Reading the interface between a minibinder and NrdH

The starting design was an 81-residue minibinder with three helices, modelled against the glutaredoxin-like protein NrdH from Microbacterium. Every structure, gain, loss and tie described here was computed, not measured.

Target sequence: MSLPSHLTAPPSGDITVWTKPSCVQCTAVKRRLTEAGVPFTERDLTAEEHESDLEYFRKLGYRSAPITAHGAVAVPGFVPAEIDRIIAAWRAEKDAEVGA

Starting binder sequence: SSKEEMKKKIDEKVEDFVEENADMLEKYADDDGSEKSYKEVILIIIDQMFPLFEKLMSEVADSEELKEYVRKKFLNMFKDF

In silico complex, binder last:
Amino acid sequence: MSLPSHLTAPPSGDITVWTKPSCVQCTAVKRRLTEAGVPFTERDLTAEEHESDLEYFRKLGYRSAPITAHGAVAVPGFVPAEIDRIIAAWRAEKDAEVGA
Amino acid sequence: SSKEEMKKKIDEKVEDFVEENADMLEKYADDDGSEKSYKEVILIIIDQMFPLFEKLMSEVADSEELKEYVRKKFLNMFKDF
């Protein structure tokens, strides 16, 4: 089932990873981003300050961490091709900023 | 307390398992890059959980509190929200 690609996100250009504790797939996503030199914000879905995020995802039928988002694109789970597309989009965005 | 020290050791062993298996997940994903590939690796990781779970349960066999702590940690690793 396809999940919606649009989520409330941090300011333009930023990547967010919603995680939970002791999560193998979450760790794999964060490592792939870190190894690519791509900055991201981590939001713990079990933390009280992120309860509205958890409720938002649950209402959409989204039931597992991680969730990785850049702009309007959101990817559930550790799906390497999709994470790599997010990395490439982030890099292209940064290259366009430098070239301008 | 010694129970708090044991909980910390359990946490460390679980986090070591998570780190080691995230490495494995990335290696297999780099070879294939598909969602099917990582799901197959997740099943392998679940199979690797059983020896660790049994080892930890045997180490805390005399404490119902610590046994429940171990059970909770393992359930939470793959729990949906």

The binder's first helix lay along the target, with V18, N21, A22 and L25 against the stretch from target S22 to A28. Binder E19, D23, E26 and D30 formed salt bridges with target R31 and R32. From the second helix, Y38, I42 and I45 touched target F78, Q25 and V24, respectively. At the binder's tail, F81 nestled among target L45, L54, R58 and R63 to A65, with a backbone hydrogen bond to R63.

Each mutant combined several binder edits and was compared with the reference, the best design up to that point, initially the starting design.

With V18F, E26D and K79T, predicted binding came out far weaker than for the reference. The mutant could not be placed reliably on the target, so only the old contacts offer clues. Phenylalanine may have crowded target S22 and V24, while the shorter aspartate may have struggled to reach target R32.

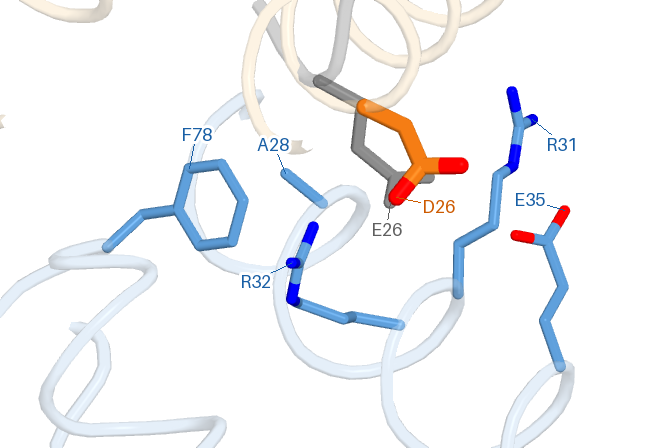
Binder E26D near target R31, R32 and E35, with the old side chain gray, the new one orange and target residues blue. In every panel, a dashed line is a polar contact in that particular model; the text goes by what most predictions agree on, which may be fewer bonds.

Upon V14I, M77H and F81L, the complex was predicted to form less readily, and its arrangement was uncertain. Binder V14 had only grazed target S22, and M77 had rested on it. F81 had a much broader footing, which a smaller leucine might fill poorly.

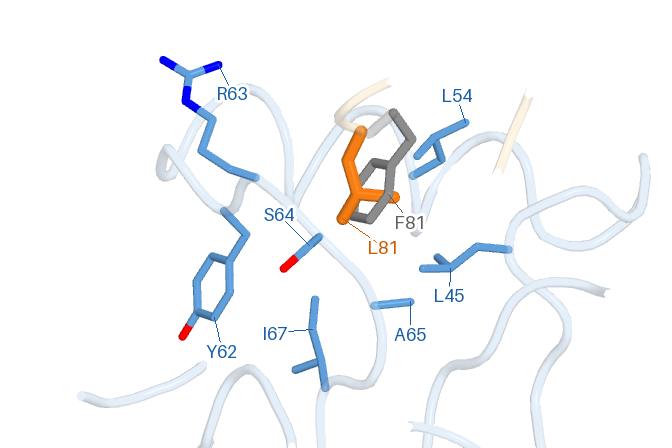
Binder F81L among target L45, L54, Y62 and R63.

Benchmarked against the reference, the E26Y, G33F and Y38P mutant ranked lower for predicted binding. No dependable binding position emerged. Tyrosine could not keep the salt bridge to target R32, and proline probably disturbed the second helix where it met target F78 and V79. Binder G33 had made no lasting contact.

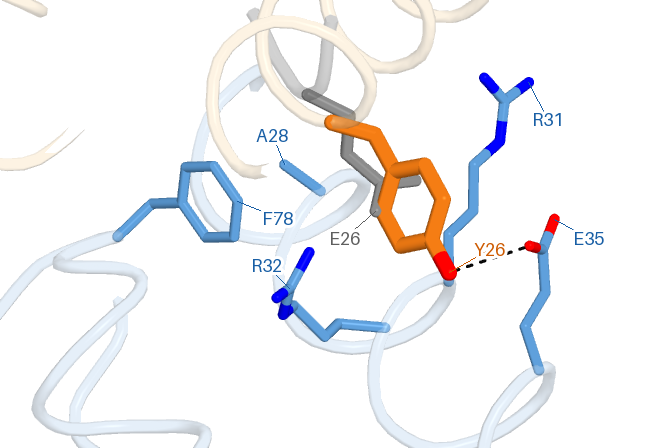
Binder E26Y beside target R31, R32, E35 and F78.

With Y38M, K39R and D80P in place, the binder was predicted to outbind the reference. Flexible M38 kept the contact with target F78 and exchanged target V79 for target P80, while binder R39 stayed clear. The binder's own P80 leaned on target R63 as the aspartate had, perhaps stiffening the tail beside F81. All three edits were carried forward in the new reference.

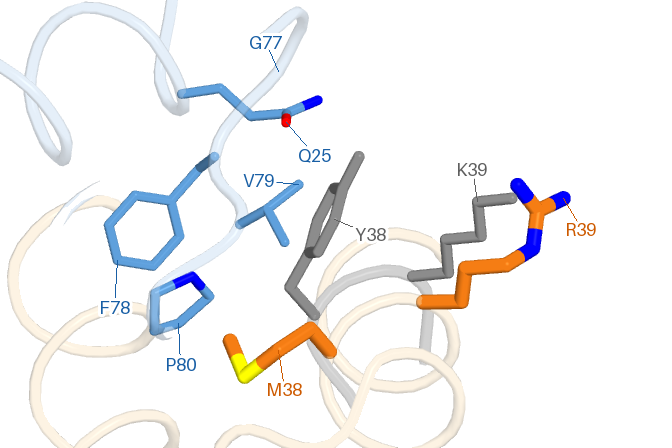
Binder Y38M and K39R, with target F78, V79 and P80.

The V18K, N21W and A22D mutant lost much of its predicted affinity and had no trustworthy placement. Binder V18 and N21 had covered target V24, and A22 had sat against target T27, A28 and R31. Two charges and a bulky ring probably suited this close-fitting surface badly.

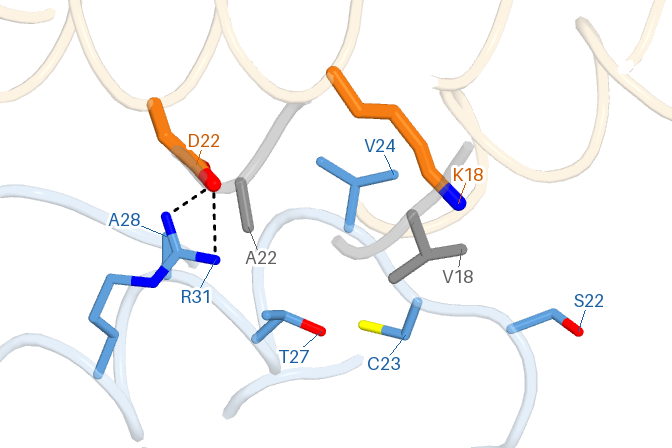
Binder A22D and V18K near target S22, V24, T27 and A28.

With V18S, I42R and N76D, computed binding came out far weaker, and the binder's position was unresolved. Serine offered less nonpolar surface to target V24, and arginine put a charge where I42 had met target Q25. Binder N76 had bonded to target K20 through the backbone, so its edit is harder to interpret.

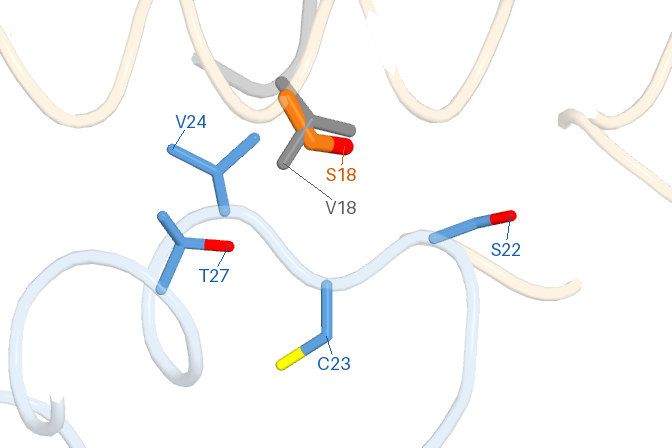
Binder V18S beside target S22 and V24.

Upon A29V, M38I and F81M, the modelled complex formed much less readily and lacked a reliable geometry. Binder A29 and M38 had both touched target F78 and P80, and replacements that branch next to the backbone may have fitted these helical sites poorly. Methionine also removed the aromatic ring from the tail's pocket.

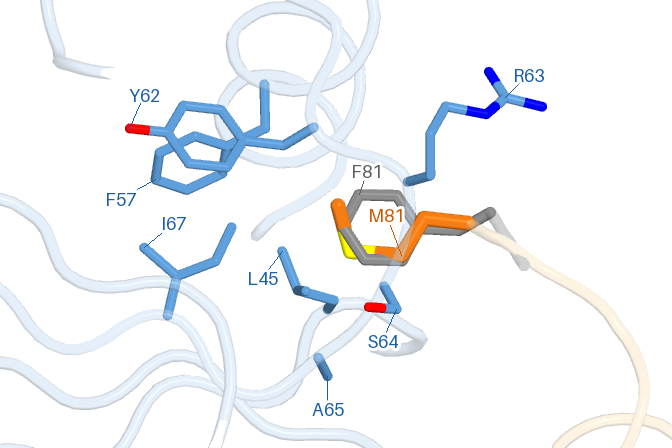
Binder F81M among target L45, F57, Y62 and R63.

Against the reference, the E19D, A22L and A29G mutant ranked far lower for predicted binding, with no convincing placement. Aspartate shortened a salt-bridge partner of target R31, and leucine may have been too large against target T27 and A28. Glycine removed the side chain facing target F78 and P80 and could have loosened the helix.

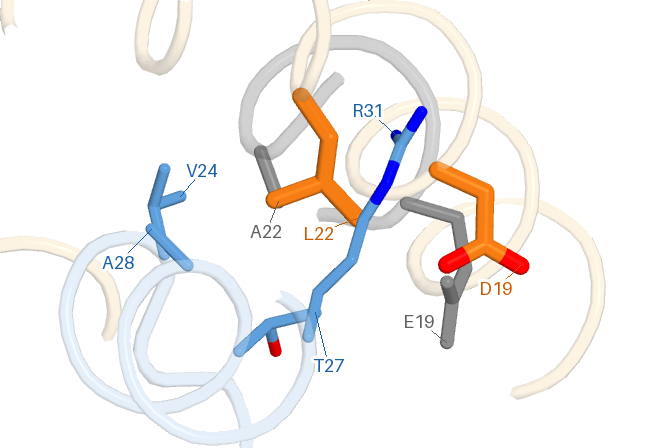
Binder A22L and E19D near target T27, A28 and R31.

With N21M, I45F and M77S in place, the binder appeared to underperform the reference in predicted binding. Binder M21 and F45 still touched target V24, but S77 only brushed target K20 to S22. Binder L25 also lost target V24 and A28, and M38 lost target F78, suggesting that the larger residues had nudged the helices out of position.

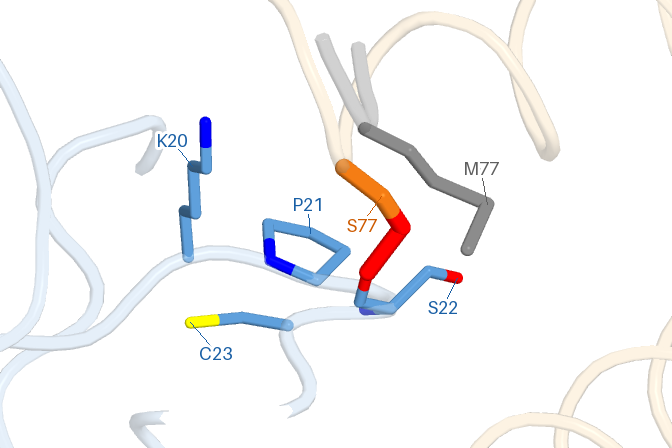
Binder M77S beside target K20, P21 and S22.

The N21T, D23E and E54M mutant gained predicted affinity. Binder T21 stayed on target V24, and the longer E23 lay against target R31, which the aspartate had only skimmed in the reference. M54 made no steady contact. Elsewhere, binder E15 gained a hydrogen bond to target S22, F17 met target V24 and V41 met target Q25, while E19 lost its backbone bond to target R31 and L25 withdrew from target Q25 and A28. The gain may reflect this overall resettling, and the mutant became the reference.

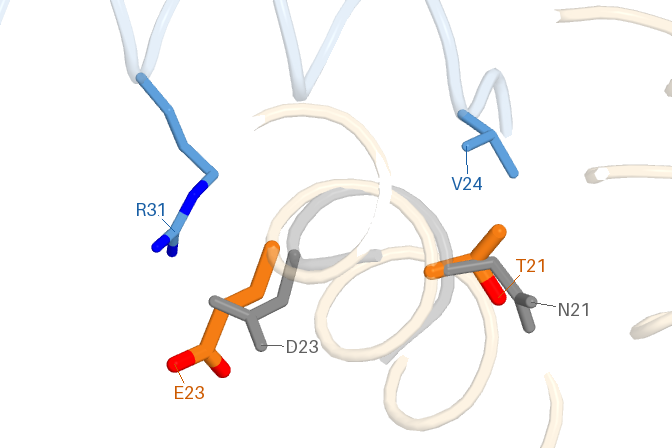
Binder N21T and D23E with target V24 and R31.

With D16R, A29L and I42M, predicted binding came out stronger than for the reference. Binder L29 touched target F78 and P80 as alanine had, plausibly covering this nonpolar patch more fully. R16 stayed off the target, M42 only grazed target Q25, and binder F17 lost target V24. The contacts do not settle which edit helped, but all three were kept in the new reference.

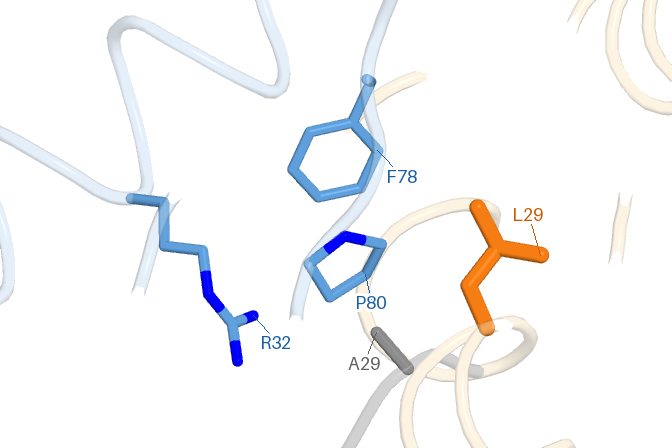
Binder A29L near target R32, F78 and P80.

Upon E19K, E23I and S34A, the complex was predicted to form about as readily, and the reference stayed unchanged. Binder position 19 only brushed target T27 before and after, and position 34 made no steady contact. I23 lay on target R31 as glutamate had, suggesting that this contact did not need a charge.

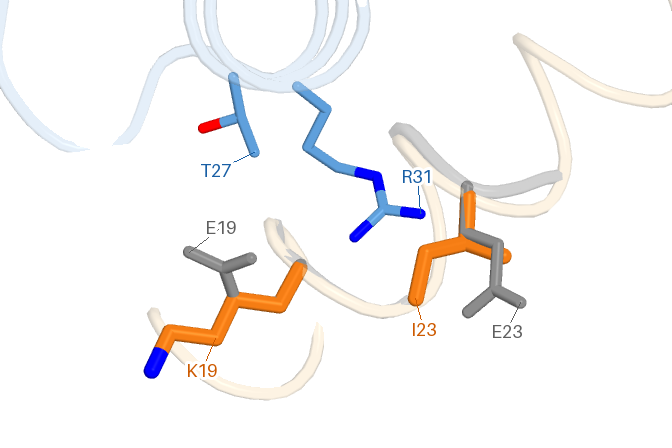
Binder E23I and E19K with target T27 and R31.

Compared with the reference, the E19N, L25A and N76F mutant ranked far lower for predicted binding. Binder F76 kept the backbone bond to target K20 and added contacts with target P21 and T46, while N19 still grazed target T27. However, A25 lost leucine's light contacts with target V24, Q25 and F78, and binder E15 lost its bond to target S22. The leucine may have supported the fit more than its light contacts implied.

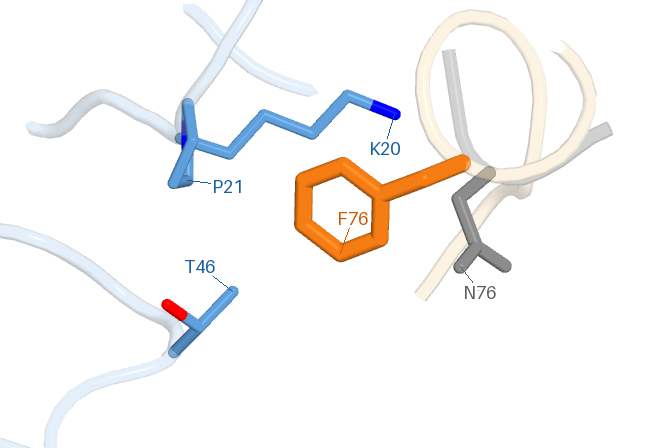
Binder N76F near target K20, P21 and T46.

With M38F, E40R and P80D in place, the binder was predicted to fall far short of the reference, and no reliable complex emerged. Binder M38 had only skimmed target Q25, S64 and G77, and E40 had no steady partner. Restoring aspartate against target R63 may have cost the tail its rigidity.

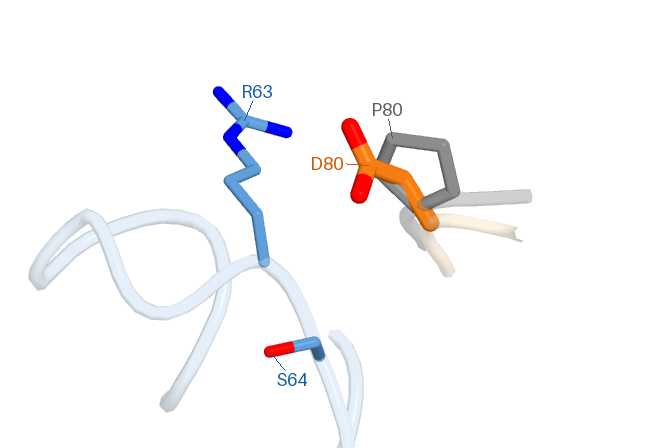
Binder P80D beside target R63 and S64.

The E15D, M24F and P80D mutant lost a large share of its predicted affinity. The shorter D15 lost the hydrogen bond to target S22, and binder position 24 stayed off the target. Binder D80 still touched target R63, but neighbouring F81 lost target Y62, consistent with a less well seated tail.

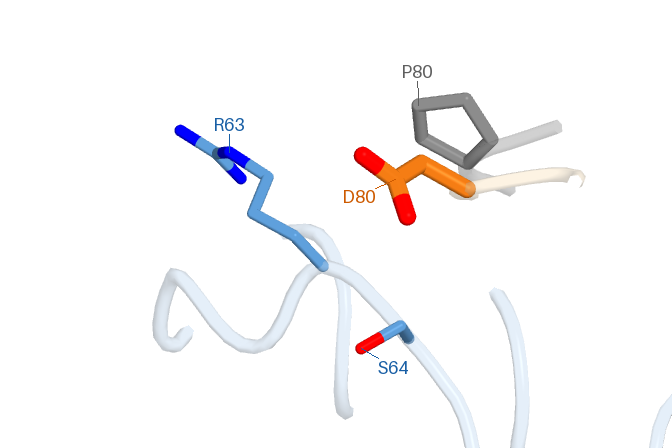
Binder P80D with target R63 and S64.

With E15K, V41I and P80E, computed binding came out far weaker, and the placement was doubtful. The edits replaced the glutamate bonded to target S22, enlarged the residue on target Q25 and again removed the tail's proline. Any of these could have contributed.

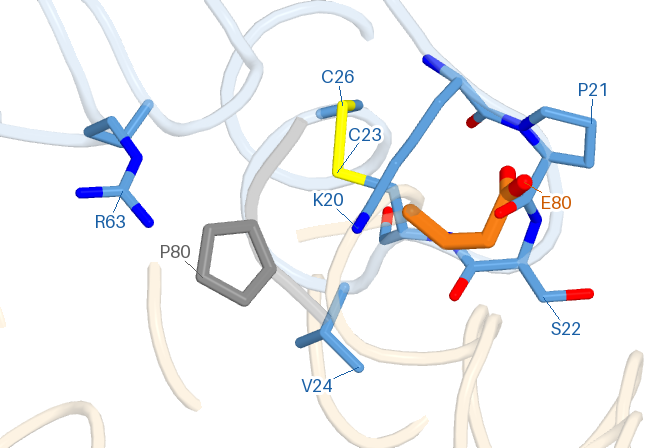
Binder P80E, with the mutant laid onto the reference's pose, and target K20 to V24 and R63 drawn.

The best design overall was the reference established by D16R, A29L and I42M, which also carried Y38M, K39R, D80P, N21T, D23E and E54M. Its predicted binding was far better than the starting design's, and its interface was modelled with confidence.

Final binder sequence: SSKEEMKKKIDEKVERFVEETAEMLEKYLDDDGSEKSMREVMLIIIDQMFPLFMKLMSEVADSEELKEYVRKKFLNMFKPF

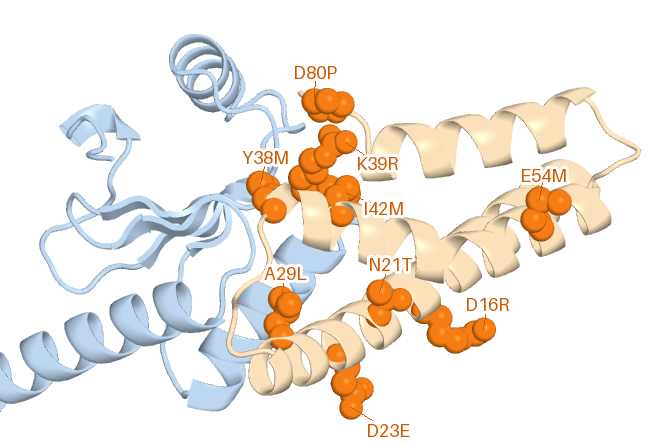
The whole final complex, with the target pale blue, the binder pale orange and side chains that differ from the start as orange spheres.

Because edits always came in groups, the preferences of single positions remain inferences. Around target S22 to A28, the predictions favor compact binder residues at V18, T21 and A22, supported by L25, V41 and I45, with E15 long enough to hydrogen-bond to target S22. They favor leucine at binder position 29 against target F78 and P80, methionine at 38, and acidic E26 and D30 facing the target's R31 and R32 pair. Binder positions 19 and 23 seemed more tolerant.

Near the tail, the predictions favor M77 on target S22, backbone bonds to target K20, and proline at binder position 80, followed by aromatic F81 in the pocket lined by target L45, L54, Y62 and R63. They argue against bulk or charge at binder positions 18 and 22, shrinking L25, M77 or F81, and exchanging the tail's proline for an acidic residue, even beside a target arginine.